Student: The target is a YwqJ-like deaminase from Actinomycetes. Its site combines a face of beta strands with neighbouring loops, one of them rich in acidic residues. The binder is a nanobody, numbered sequentially along its chain.

Target: MAAPRMLPLTAGALLVNGTVHTHTSVRGDLAPNLHPVIRRFLDELPSGQRERFAGWCAEVVLLSDRLYEAEADGGSISPTQARSLLWGANVWVTRIREEGDPRDEEQQPPCRSCAALLDWLGVEGLA

Starting nanobody: QLQLQESGPGLVKPSETLSLTCTVSGGSITERYVAWGWIRQPPGKGLEWIGHIISGRNTHYNPSLENRVTISVDTSKNQFSLKLSSVTAADTAVYYCARVNFLEKNGLHRGQGTLVTVSS

Predicted starting complex, target first:
């Protein structure tokens, strides 16, 4: 018997390079395997900006997946190339709660770490 | 089965309001975790997300368009609409209505698009 799945806390959409990508936030014990450019950026943030669970956010996973996809044809993505690839993209993140919860489907603003990452990459949110 | 069809004028004068409607068939506009929205592509440029509405209640707009955008729904007709006020030549673009299911991988469906030209 399959166990009931825990609902993700958020889901996000990223519009970049003529395509929309969607992903939920990650739940579970293991952190997602983030692309090295993103992982290094988050690890090097000042302690006042470093949120413990930033790597589980829908927007961070979306960004990481784009960088891995760019490497599918070979090569590796530098920080400069990551910024070039993502600059001007749009992102939106929605909350997932039980039906009837007033917070359900509301926009989820990024945490401090994710906000710094989006700003560095030139990714803009919808308001 | 799911189909989205844009309709509305293809020519709008500067300073006026651009108005488009998207008719949805093969799906319900009230589905949870589905955003109904508008994307545009100006000539020679990339796609820009204009905004969306979720479940007929929560609207979110691209900040670059400020308070010029209104997205609304008519659930009885299974339609949603875009109004973009005070248009200029910079608003000339192909406009697409779109459905994004946030819980599905590759959850985007969009219409074929309609060109709206802003010109005197």
């Amino acid at each position: 018997m399959a166990a009931p799945r825990m609902l993700p806390l958020t889901a996000g959409a990223l519009l970049v390079n003529g395509t929309v990508h969607t992903h939920t936030s990650v739940r579970g014990d293991l952190a997602p395997n983030l692309h090295p450019v993103i992982r290094r950026f988050l690890d090097e943030l000042p302690s006042g900006q470093r949120e413990r669970f930033a790597g589980w956010c829908a927007e961070v996973v979306l960004l990481s997946d784009r960088l891995y996809e760019a490497e599918a044809d070979g090569g590796s993505i530098s920080p400069t190339q990551a910024r070039s690839l993502l600059w001007g993209a749009n992102v939106w993140v929605t909350r997932i709660r039980e039906e009837g919860d007033p917070r359900d489907e509301e926009q989820q603003p990024p945490c401090r770490s994710c906000a710094a990452l989006l700003d560095w990459l030139g990714v803009e949110g919808l308001a | 089965q799911l189909q989205l069809q844009e309709s509305g004028p293809g020519l709008v004068k500067p300073s006026e309001t651009l108005s488009l409607t998207c008719t949805v068939s093969g799906g319900s506009i009230t589905e949870r975790y589905v955003a109904w929205g508008w994307i545009r592509q100006p000539p020679g440029k990339g796609l820009e997300w204009i905004g969306h509405i979720i479940s007929g209640r929560n609207t979110h707009y691209n900040p670059s368009l400020e308070n010029r955008v209104t997205i609304s729904v008519d659930t009885s007709k299974n339609q949603f609409s875009l109004k973009l006020s005070s248009v200029t030549a910079a608003d000339t673009a192909v406009y697409y209505c779109a459905r994004v299911n946030f819980l599905e991988k590759n959850g985007l469906h969009r219409g074929q698009g309609t060109l709206v030209t802003v010109s005197s």

Tutor: Every structure and every verdict on binding here comes from prediction, not measurement. Each mutant is built on the best design so far, the reference, and compared with it.

Student: In CDR2, the binder's Asn58 only grazes target Glu105. What does N58S do?

Tutor: Computed binding is about the same, so the reference stays. Serine makes no lasting contact, which suggests the asparagine contributes little at this stage.

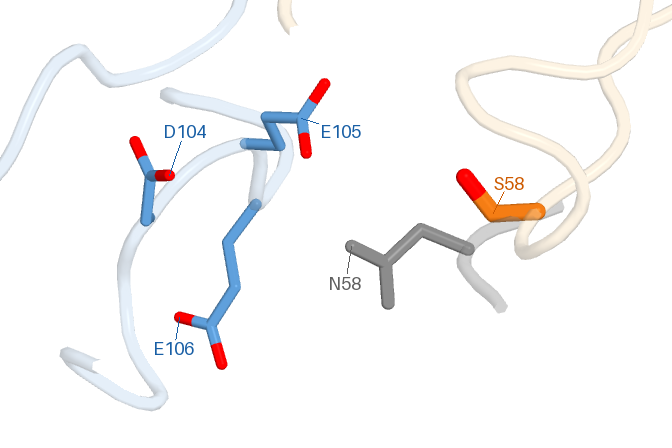
N58S, with the old side chain gray, the new one orange, and target Asp104, Glu105 and Glu106 blue. In every panel, a dashed line is a polar contact in that particular model; the text counts only contacts that most of the models share.

Student: Binder Tyr61 shares a backbone-to-backbone hydrogen bond with target Ala127. What about Y61A?

Tutor: Predicted affinity holds level, and the swap is not kept. The bond survives, as it needs no particular side chain, and binder His60 adds one to the same target residue's backbone.

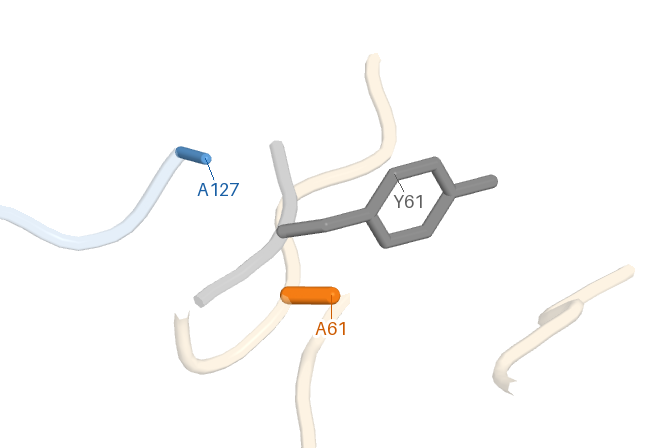
Y61A beside target Ala127.

Student: Ser55 in CDR2 hydrogen-bonds to target Glu105. How does S55Y fare?

Tutor: The calculation sees little difference, so serine stays. Tyrosine finds no steady partner, but binder Arg57 gains contacts with target Asp104 and Glu105, and binder His60 with target Ala127, perhaps offsetting the lost bond.

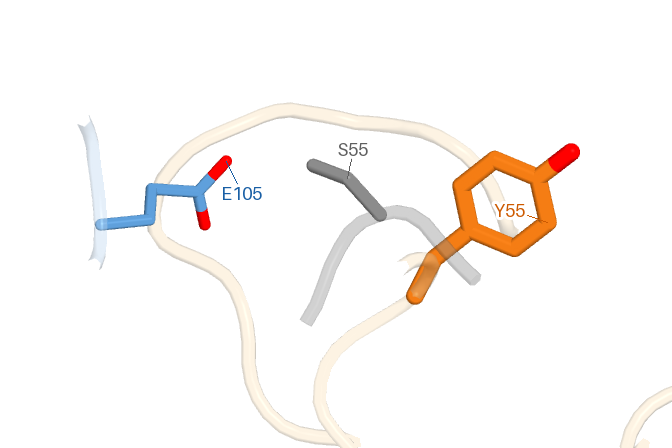
S55Y beside target Glu105.

Student: Arg32 in CDR1 forms a salt bridge with target Asp104, hydrogen-bonds to the target's Arg97 backbone and lies against its Glu99. What happens with R32S?

Tutor: Computed binding goes down, and arginine stays. The mutant cannot be placed reliably on the target, so its contacts are unknown. Serine presumably lacks the reach and charge that suit this acidic loop.

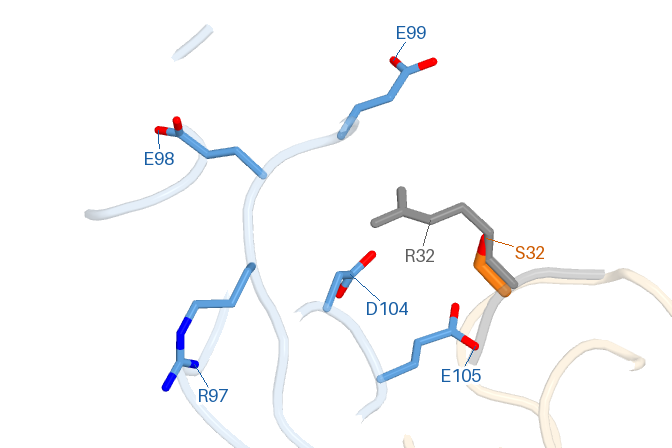
R32S with target Arg97, Glu99 and Asp104.

Student: Back at binder Ser55, with its hydrogen bond to target Glu105, what does S55G give?

Tutor: A large predicted gain, making this mutant the reference. Glycine hardly reaches that glutamate, but binder Ile54 now meets target Thr94, and binder His60 meets target Leu126. Having no side chain may let CDR2 bend or settle more closely.

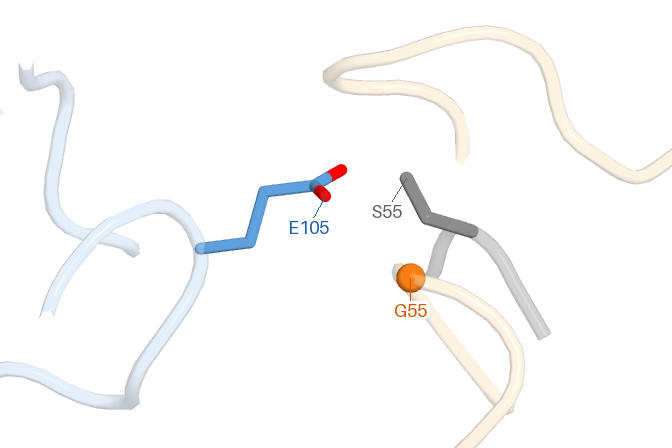
S55G beside target Glu105.

Student: And G55H, where the binder's glycine only brushes target Glu105?

Tutor: Predicted affinity is much lower, so glycine stays. Histidine lies against the glutamate and hydrogen-bonds to it, but losses elsewhere include the contact of binder Ile54 with target Thr94. A side chain here probably disturbs the loop's fit.

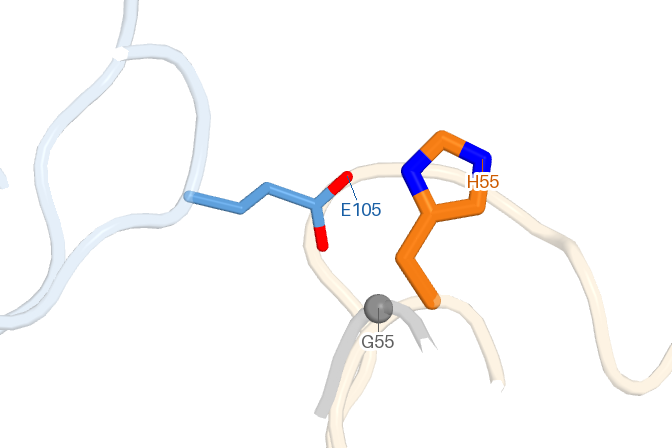
G55H beside target Glu105.

Student: Phe102 in CDR3 rests on target Ala11, Gly12, Ala13, Trp92 and Thr94. What follows from F102H?

Tutor: It is predicted to bind better and joins S55G in the reference. Histidine keeps those contacts except Ala13 and hydrogen-bonds to target Trp92, while binder Trp49 gains a backbone hydrogen bond to target Asn90. A smaller, polar ring seems to suit this patch of the strands.

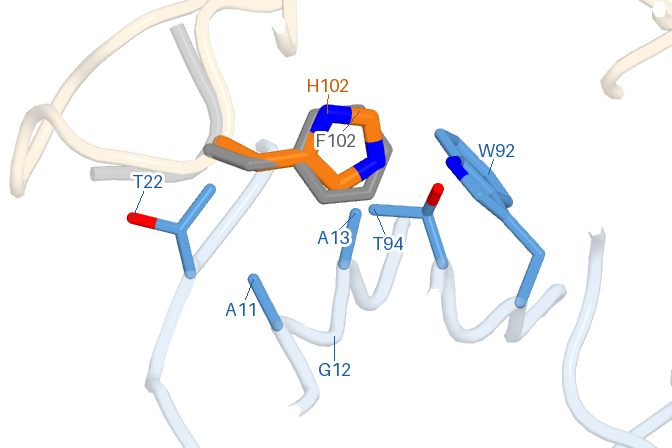
F102H with target Ala11, Gly12, Ala13, Trp92 and Thr94.

Student: Binder Ile54 sits against target Thr94 and Glu105. How about I54F?

Tutor: It is strongly disfavored by the calculation and is dropped. No trustworthy arrangement of the complex emerges, so contacts cannot explain the loss. The larger, rigid ring may simply not fit.

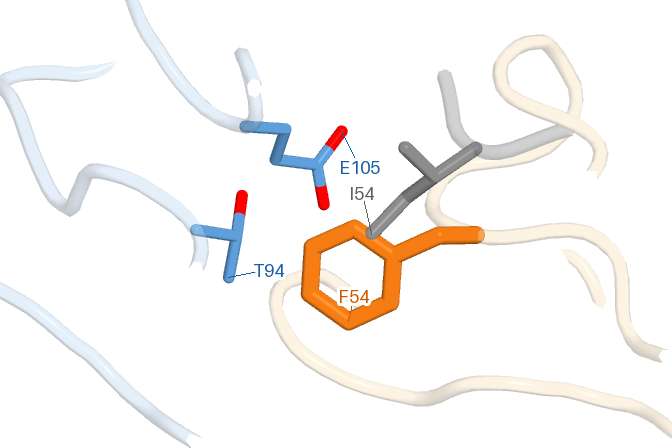
I54F with target Thr94 and Glu105.

Student: Tyr33 in CDR1 touches target Ile96, Asp104 and Glu105. It hydrogen-bonds to the target's Asp104 and Arg97 backbone, and through its own backbone to Glu105. What does Y33R do?

Tutor: Computed binding is essentially unchanged, and tyrosine stays. Arginine keeps the backbone bonds and the Ile96 contact, and forms salt bridges with both acids. Charge pairing apparently just replaces what the ring and hydroxyl supply.

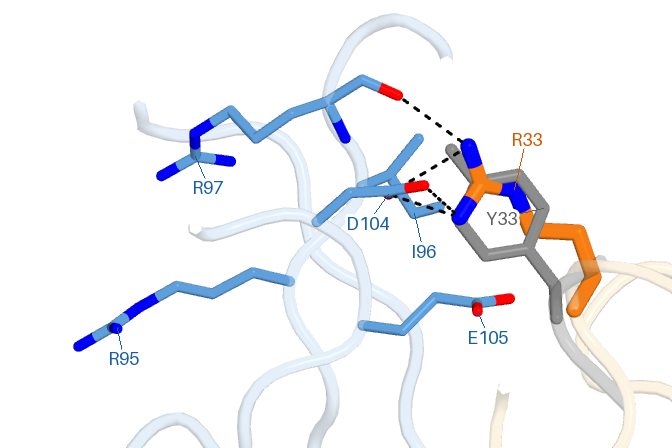
Y33R with target Ile96, Arg97, Asp104 and Glu105.

Student: Binder Asn58 now skims target Asp104, Glu105 and Glu106. What comes of N58I?

Tutor: A large predicted loss, so asparagine remains. Isoleucine presses against both glutamates, but binder Trp49 loses target Asn90 and binder Ile54 loses target Thr94. Since serine is tolerated in the starting design, the trouble may be a branched, oily group beside an acidic loop.

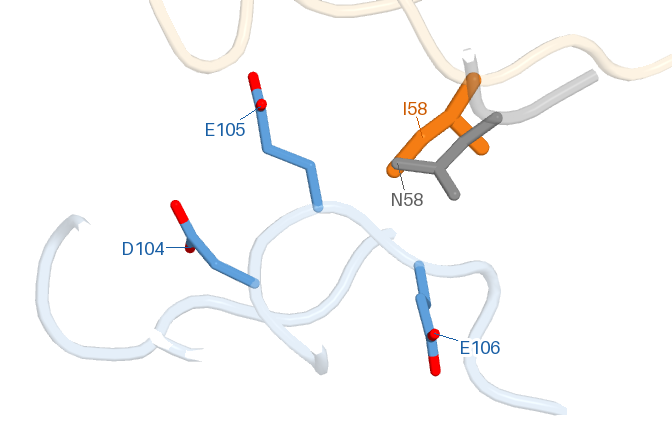
N58I with target Asp104, Glu105 and Glu106.

Student: What if binder Gly55, in faint contact with target Glu105, takes the swap G55R?

Tutor: That mutant is predicted to bind worse and is set aside. Arginine makes salt bridges with target Glu99 and Glu105, yet binder Ile54 again parts from target Thr94. Matching charges seem not to repay the loss of glycine.

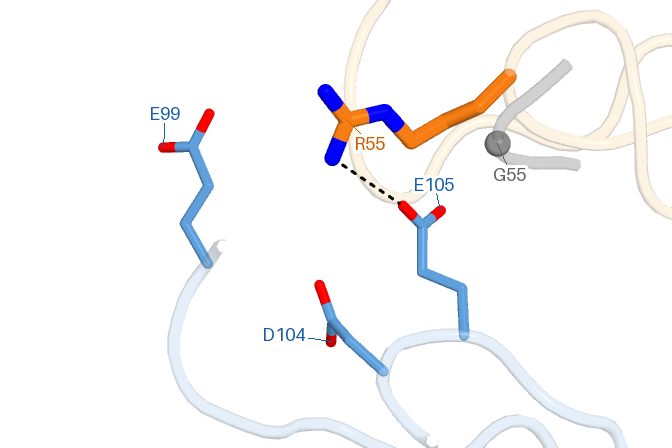
G55R with target Glu99, Asp104 and Glu105.

Student: Val100 in CDR3 contacts target Val20. How does V100L compare?

Tutor: Computed binding goes down sharply, and valine stays. Leucine also reaches target Thr22 and Trp92, but binder Trp49 loses its hold on target Asn90. The longer side chain may wedge the surfaces apart.

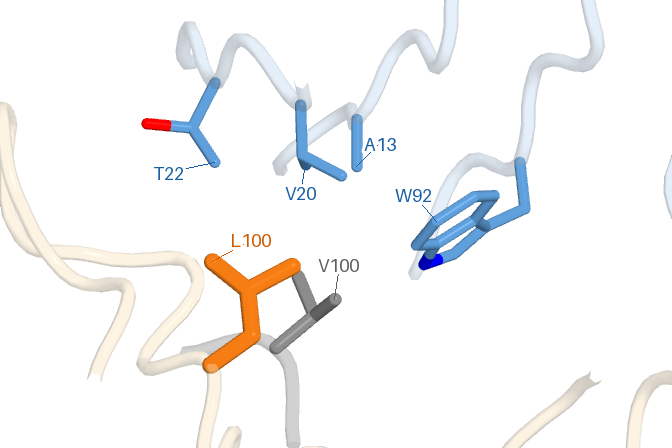
V100L with target Val20, Thr22 and Trp92.

Student: The binder's Glu104, also in CDR3, hydrogen-bonds through its backbone to target Thr22. What about E104H?

Tutor: Predicted affinity is similar, leaving the reference as it is. Histidine makes the same backbone bond, so the side chain probably matters little.

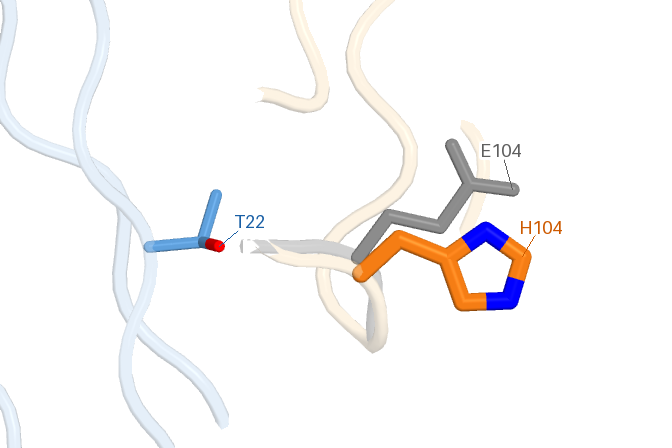
E104H beside target Thr22.

Student: Leu108 in CDR3 leans on target Val20. What is the effect of L108D?

Tutor: It is predicted to bind far worse, so leucine is retained. Aspartate still touches the valine and binder Arg110 bonds to the backbone of target Gly18, while binder Ile54 loses target Thr94. Placing a charge against a hydrophobic side chain is the likely cost.

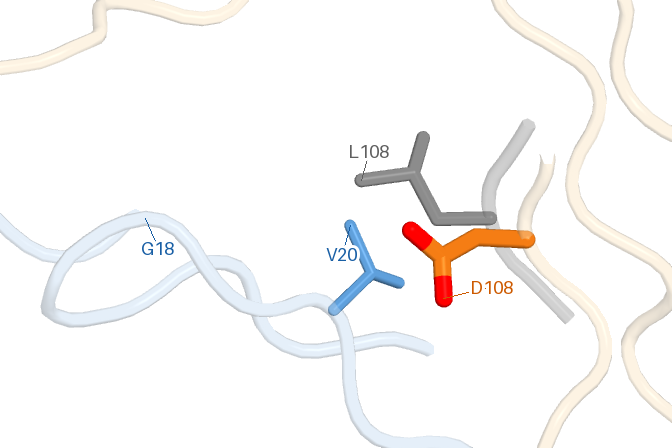
L108D with target Gly18 and Val20.

Student: Binder Gly55 still has only marginal contact with target Glu105. How does G55K turn out?

Tutor: The calculation strongly disfavors it, and the reference stands. Lysine forms a salt bridge with target Asp104 and touches the glutamate, but binder Trp49 loses its bond to target Asn90, and binder His60 leaves target Leu126. Glycine's small size or backbone freedom would explain every variant here.

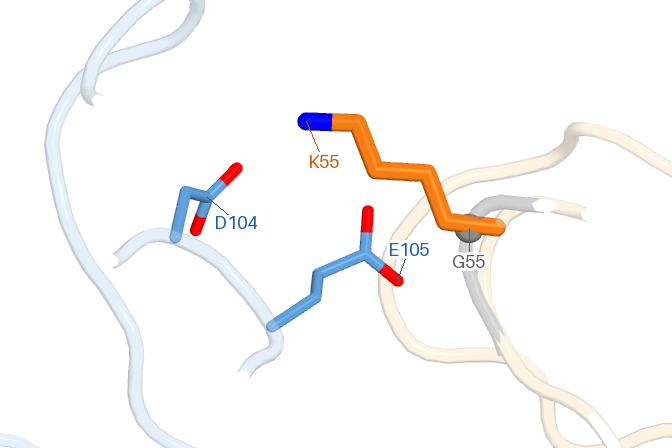
G55K with target Asp104 and Glu105.

Student: Binder His102 contacts target Ala11, Gly12, Trp92 and Thr94, with a hydrogen bond to the tryptophan. What does H102Y bring?

Tutor: Predicted affinity is far lower, so histidine stays. Tyrosine also bonds to target Trp92, but trades target Gly12 for Ala13, and binder Trp49 and Ile54 lose target Asn90 and Thr94 respectively. With phenylalanine also behind histidine, ring size may matter more than the bond.

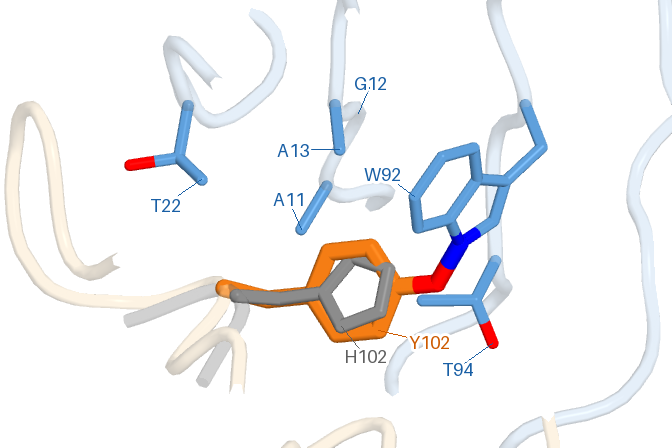
H102Y with target Ala11, Gly12, Ala13, Trp92 and Thr94.

Student: His60 in CDR2 lies against target Gln107 and Leu126. What happens with H60A?

Tutor: Computed binding goes up, and this becomes the reference. Alanine keeps both contacts, and binder Asn58 settles against target Glu105. The ring seems dispensable, and removing it may ease the fit of CDR2.

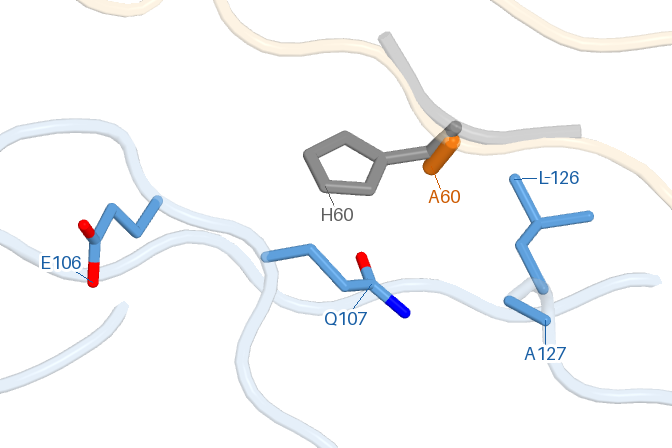
H60A with target Gln107 and Leu126.

Student: Which design is best overall?

Tutor: The one carrying S55G+F102H+H60A, which is predicted to bind far better than the start and has a confidently modelled interface.

Its sequence: QLQLQESGPGLVKPSETLSLTCTVSGGSITERYVAWGWIRQPPGKGLEWIGHIIGGRNTAYNPSLENRVTISVDTSKNQFSLKLSSVTAADTAVYYCARVNHLEKNGLHRGQGTLVTVSS

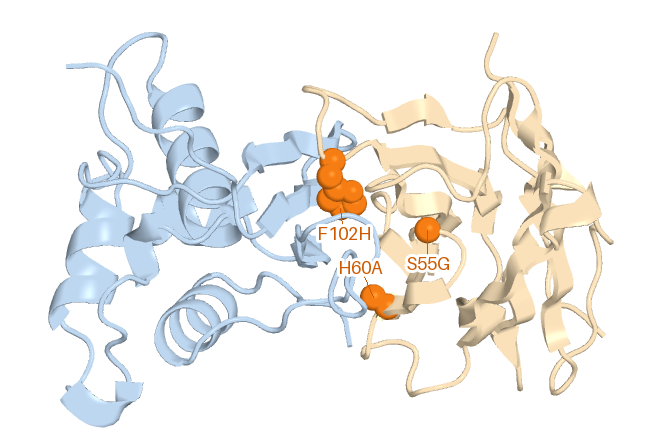
The whole final complex, with the target pale blue, the binder pale orange, and the swaps S55G+F102H+H60A as orange spheres.

Student: So what does this target want from a binder?

Tutor: At the target's acidic loop, the predictions favor binder Arg32, with tyrosine or arginine at 33, supplying charge and hydrogen bonds. Binder Arg57 also pairs with target Glu105 in the best design.

On the strands, they favor closely sized side chains: binder Val100 and Leu108 against target Val20, binder Ile54 against target Thr94, and the compact, polar ring of binder His102 at target Trp92. Framework Trp49 covers target Leu15, Asn90, Trp92 and Leu126, though no swap tests it. Binder positions 61 and 104 bond through their backbones and tolerate the swaps tried.

In CDR2, the predictions favor glycine at 55, alanine at 60 and a small polar residue at 58. They disfavor serine at binder position 32, extra bulk at 54, 55, 100 or 102, isoleucine at 58 and aspartate at 108, even where the swap adds a contact or a salt bridge.